Side-chain swaps in a minibinder against the NADH dehydrogenase I E subunit

The target is the E subunit of bacterial NADH dehydrogenase I, the respiratory enzyme also called complex I. The site spans helices and neighbouring loops, with aromatic and aliphatic side chains flanked by charged ones.

Target sequence: MAEPLFTPEEQKKFDAGISEILSHYPPDRKSAGMLPALRLLQDLKGWCPPEGIRLVAKNLEVTPERAYEVASFYVMYHLKKPGKYTIDVCTNLSCSLRGAEKMLAYLENKLGLKAGEANETFTLRETECLASCGTAPCLQVNEDHHENLTKARVDELLAKLT

The starting binder, a 75-residue helical miniprotein: GELSYKEKTEIHKKIMKDLRPIIKKIKGMSPKEKEKYLEENAKPLVYKTFRKYGLSERQMETLFQPMVDPLVYHV

All structures and changes in binding here are computed, and none has been confirmed by measurement. Each candidate is made from the best design so far, the template, and compared with it.

Introducing K8F/H12Q/D69E is predicted to lower affinity sharply. In binder helix 1, Phe8 loses the lysine's hydrogen bond to the backbone of target Ser72, and Gln12 gives up the histidine's contacts with target Phe73 and Tyr74. In helix 3, residue 69 trades a salt bridge with target Arg29 for a hydrogen bond to target Ser31. The whole binder shifts, and the blame cannot be apportioned.

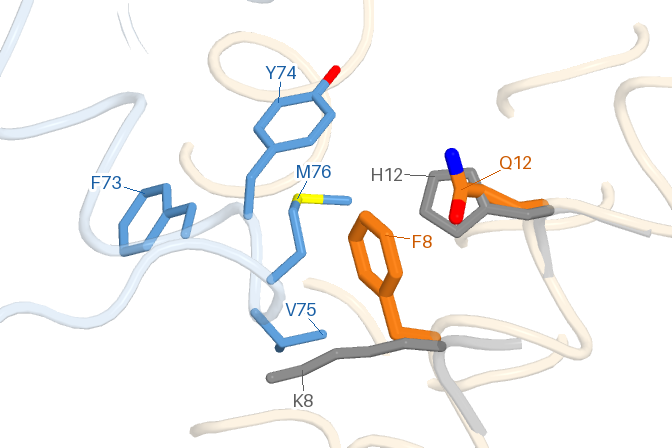
K8F and H12Q near target Phe73, Tyr74, Val75 and Met76, with the old binder laid onto the new pose, old side chains gray, new ones orange and target residues blue. Each close-up shows one of several predicted models, with close polar atoms joined by dashes; the text counts only contacts that most of the models share.

T9V/T62I gives an improved predicted affinity and becomes the template. Val9 in binder helix 1 rests against target Val75, which threonine only grazed, while Ile62 in helix 3 keeps the contacts with target Arg66 and Glu69. Both swaps remove a hydroxyl, plausibly suiting the valine and the carbon stems of those charged residues. Binder Lys13 and Gln59 also gain hydrogen bonds, to the target's Thr91 backbone and Glu69 respectively.

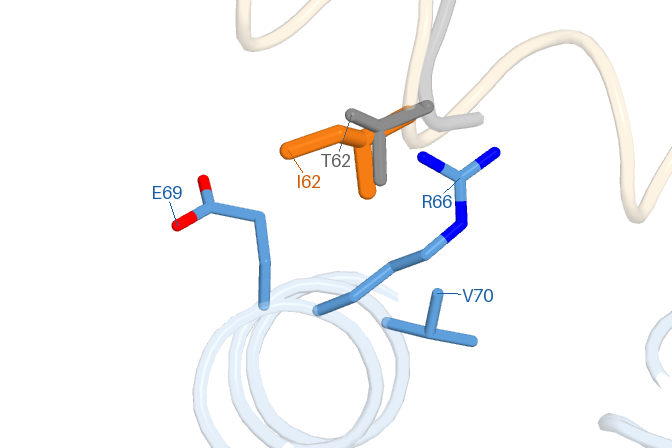
T62I beside target Arg66, Glu69 and Val70.

Following K6I/D69Y, the modelled binder binds more weakly. Ile6 in helix 1 settles against target Glu126, and binder Tyr69 touches target Arg29 as well as Ala32, but binder Lys13 loses its hydrogen bond. Each swap removes a charge complementary to a nearby target residue, which may outweigh the added contact.

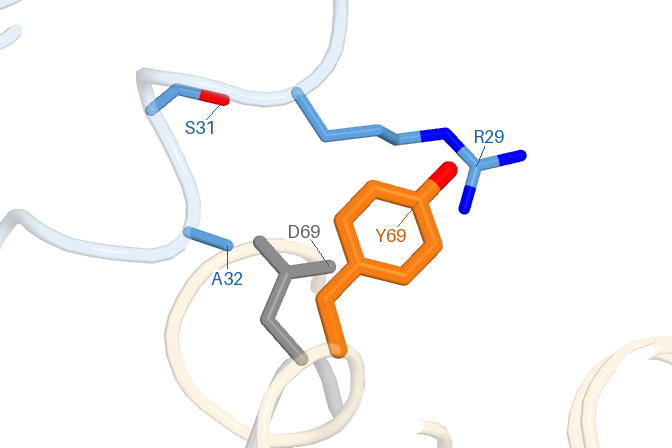
D69Y beside target Arg29, Ser31 and Ala32.

With K13M/Q59N, the binder is expected to bind far less avidly. Met13 in helix 1 loses the hydrogen bond to target Thr91 and most of the contact with target Glu128. Asn59 in helix 3 still bonds to target Glu69, although binder Met67 comes away from target Tyr74.

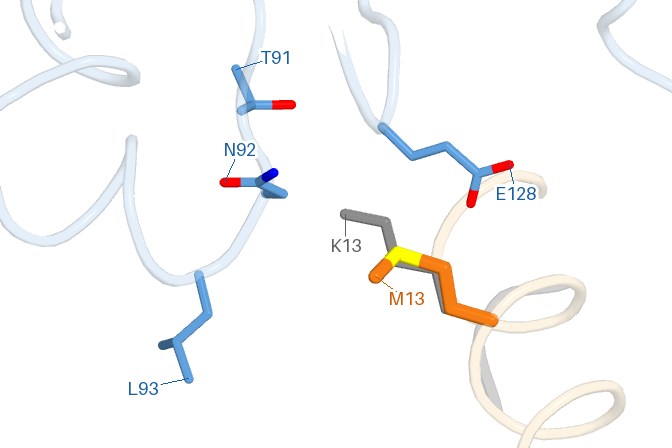
K13M near target Thr91, Asn92, Leu93 and Glu128.

In this model, L3D/R58Y/D69S appears to leave the binder much worse at binding. Leu3, in the binder's opening loop, lies against target Phe73, and aspartate, a poor partner for that ring, drops the contact. In helix 3, Tyr58 finds no lasting partner, while Ser69 stays on target Ala32. Uncovering the ring is a plausible cost, though the altered charges may matter too.

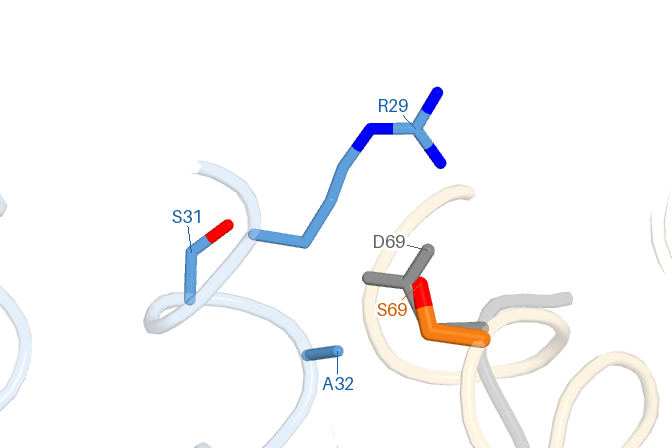
D69S beside target Arg29, Ser31 and Ala32.

For the M16E variant, we'd expect binding on par with the template's. Neither side chain at this helix 1 position engages the target consistently, and the swap is not kept.

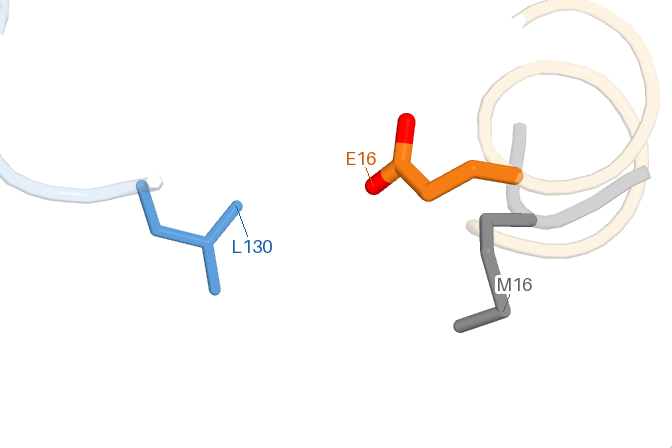
M16E with target Leu130.

Introducing Q59N alone lowers the predicted affinity. One methylene shorter, the binder's amide now only brushes target Glu69 instead of hydrogen bonding to it. Asparagine kept that bond in K13M/Q59N, so its reach may be marginal. The larger loss for that pair suggests that K13M carried a cost of its own.

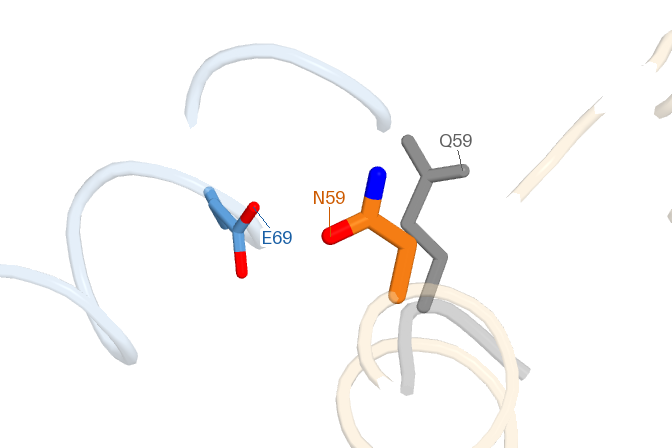
Q59N beside target Glu69.

H12D/K13Y compromises the computed affinity. Both helix 1 positions disengage, residue 12 from target Phe73 and Tyr74, and residue 13 from target Thr91 and Glu128. A short carboxylate is probably a poor substitute for a histidine ring beside aromatics, but either swap could be responsible.

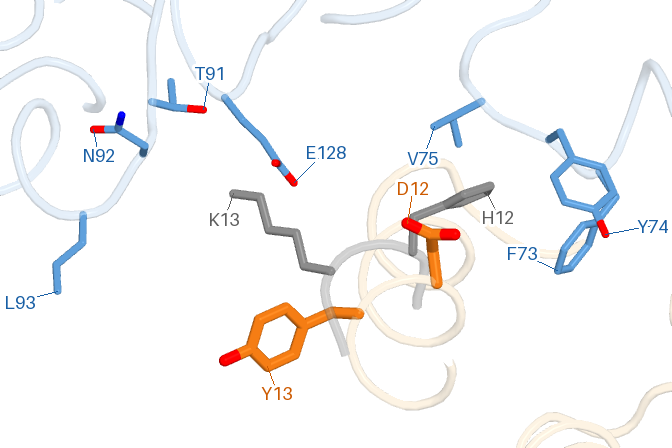
H12D and K13Y near target Phe73, Tyr74, Thr91 and Glu128.

Following F50L/L55A/E61Y, the binder is predicted to bind far more weakly. Leu50 in helix 2 still meets target Phe73, but Ala55 in the following loop loses a faint contact with that ring, as Tyr61 in helix 3 does with target Arg66. These small changes hardly explain so large a drop, though smaller side chains may loosen the binder around the ring.

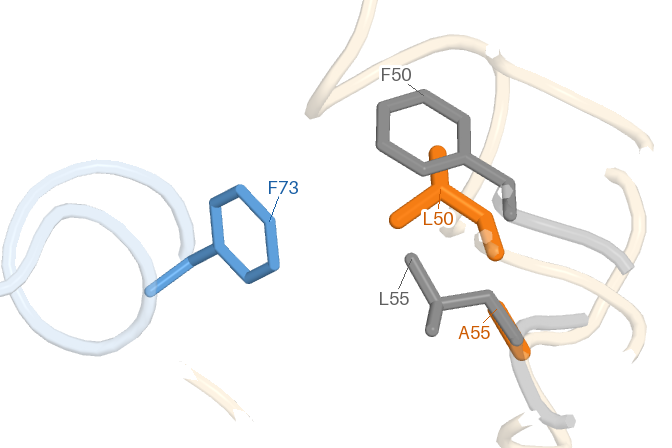
F50L and L55A around target Phe73.

With L63N, the prediction is that the binder binds more avidly, and this candidate becomes the template. Asn63 in helix 3 keeps the contact with target Phe73 and the backbone hydrogen bond to target Tyr74. It leaves target Val70, but now lies against that tyrosine and hydrogen bonds to target Glu69. An amide seems to suit this border between acidic and aromatic surface. Binder Leu55 also closes on target Phe73, and binder Arg58 forms a salt bridge with target Glu65.

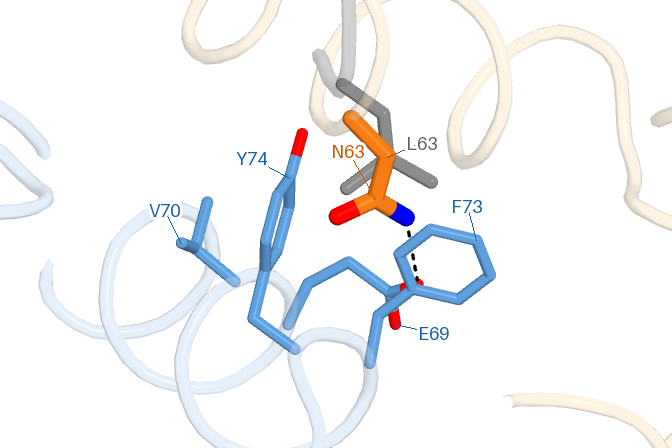
L63N among target Glu69, Val70, Phe73 and Tyr74.

As modelled, I15V/M16E/L55M leaves the binder no better or worse at binding, so the template stands. Val15 and Glu16 in helix 1 make no persistent target contact, and Met55 takes over the leucine's place against target Phe73, apparently an even exchange of hydrophobic side chains.

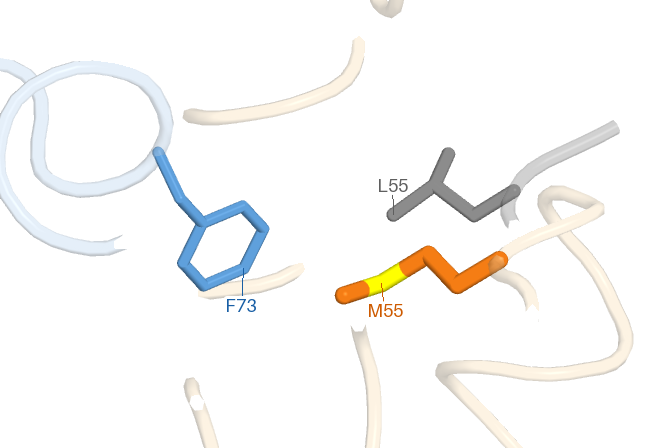
L55M beside target Phe73.

For V9S/I62T/N63L, we'd expect binding to be much weaker than the template's. Binder positions 62 and 63 revert to their starting residues, giving up the asparagine's hydrogen bond to target Glu69. Binder Ser9 only skims target Glu126, where valine sits in this template, and binder His12 loses both aromatic partners. The result agrees with the earlier gains at these positions.

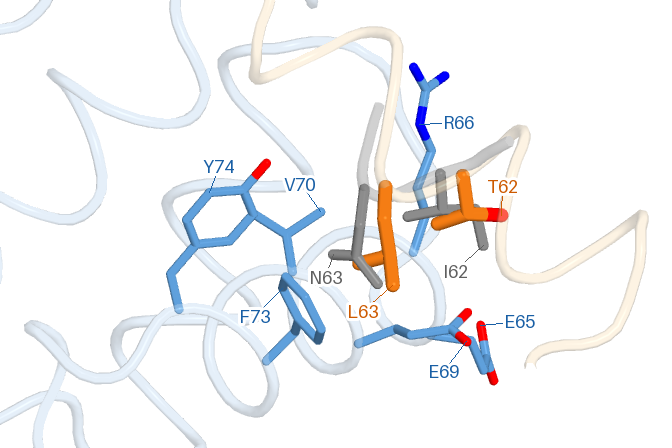
I62T and N63L near target Arg66, Glu69, Phe73 and Tyr74.

Introducing Q59H/N63I greatly lowers the computed affinity. Binder Ile63 keeps its contact with target Phe73 and its backbone bond, but its side chain has no donor for target Glu69, and binder His59 scarcely reaches that acid. The loss again suggests that this glutamate favors well-placed polar partners.

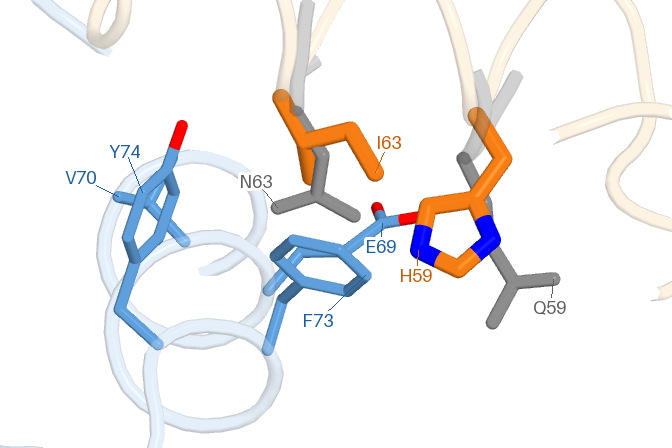
Q59H and N63I near target Glu69, Val70, Phe73 and Tyr74.

Introduced alone, I62A gives a reduced predicted affinity. Alanine still touches target Glu69 but no longer spans to target Arg66, and the salt bridge from binder Arg58 to target Glu65 disappears. This isolates position 62 and points to a need for nonpolar bulk there.

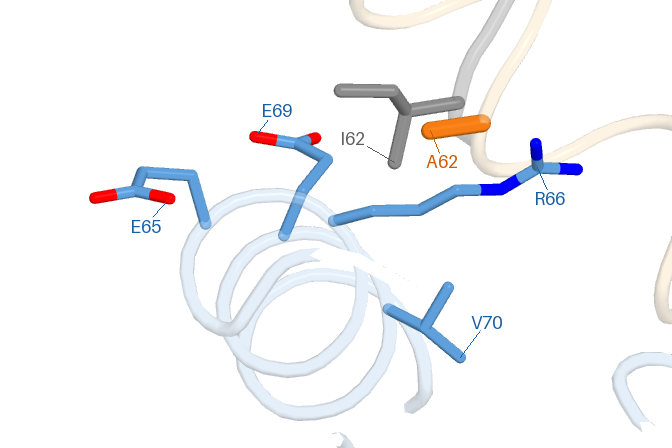
I62A beside target Glu65, Arg66, Glu69 and Val70.

Following H12I, the modelled binder binds more weakly. Isoleucine still meets target Phe73 and Tyr74, so the local contacts do not explain the result. The losses appear in binder helix 3, against target Glu65 and Glu69, perhaps because a branched side chain seats the binder differently from a flat ring.

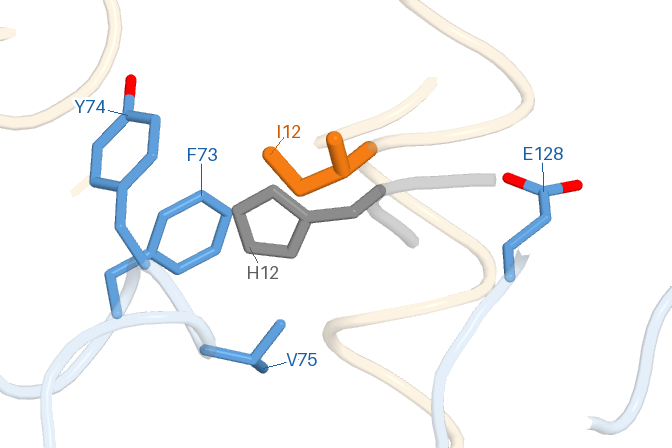
H12I near target Phe73, Tyr74, Val75 and Glu128.

With K6L/F50A, the binder is expected to bind far less avidly. No reliable placement on the target emerges, so we can only consider what is removed: the salt bridge from binder Lys6 to target Glu126, and the ring of binder Phe50 against target Phe73. Both candidates that shrink Phe50 fare badly, though neither changes it alone.

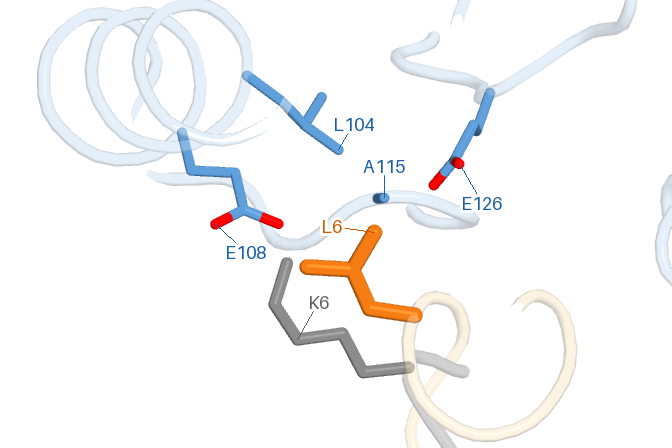
K6L with target Leu104, Glu108, Ala115 and Glu126.

In this model, Y5E/M16E/P70Q appears to leave the binder better at binding, and all three swaps are kept. Tyr5 in helix 1 had lain against target Val75, Ala115, Gly116, Arg125 and Glu126, hydrogen bonding to the last one's backbone, and Glu5 surrenders all of this. Binder Glu16 has no stable partner and was neutral alone. In helix 3, Gln70 reaches target Leu35, which proline did not, and removing a proline may also relax the helix. That could be the gain, but no variant isolates it, and the contacts do not explain why losing the tyrosine is tolerated.

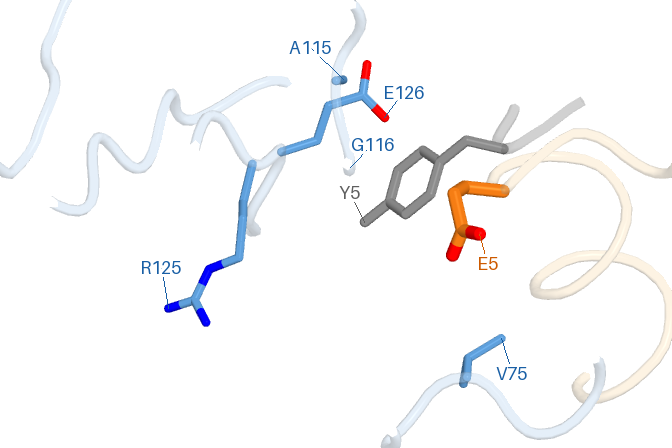
Y5E near target Val75, Ala115, Gly116, Arg125 and Glu126.

The best design overall carries Y5E/T9V/M16E/T62I/L63N/P70Q. It is predicted to bind far better than the start, with a confidently modelled interface.

Final sequence: GELSEKEKVEIHKKIEKDLRPIIKKIKGMSPKEKEKYLEENAKPLVYKTFRKYGLSERQMEINFQPMVDQLVYHV

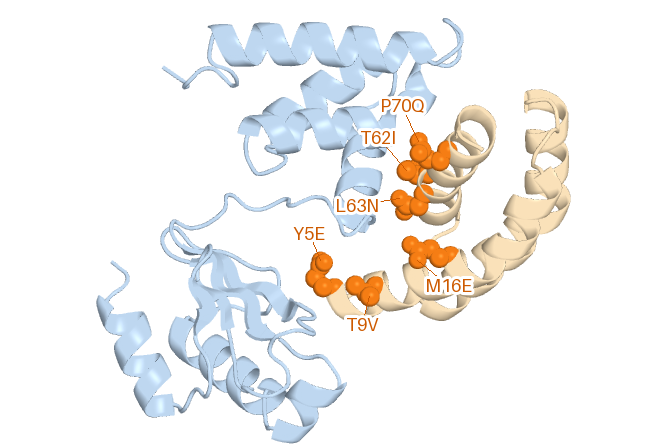
The final complex, with the target pale blue, the binder pale orange and side chains that differ from the start as orange spheres.

The predictions favor a binder that surrounds target Phe73 and Tyr74 with hydrophobic and ring-bearing side chains, here Leu3, Ile11, His12, Phe50, Leu55 and Met67, with binder Lys8 bonding to the backbone of target Ser72. Methionine seems to serve at binder position 55, whereas isoleucine falls short of histidine at 12. Beside this patch, target Glu69 is best met by amides, a long one at binder 59 and asparagine at 63, while a bulky nonpolar residue at 62 reaches across to target Arg66. At the far end, binder Glu35 and Asp69 pair with target Arg29, binder Pro66 and Gln70 cover target Leu35, and binder Tyr73 and His74 meet target Tyr25.

Binder position 16 tolerates glutamate, and Tyr5 can go despite its broad contact, at least alongside the swaps that accompanied it. The predictions argue against shortening binder residues 59 or 62. On the less direct evidence of combined swaps, they also disfavor small or acidic side chains around target Phe73, and the removal of binder Lys6, Lys13 or Asp69 from beside oppositely charged target residues.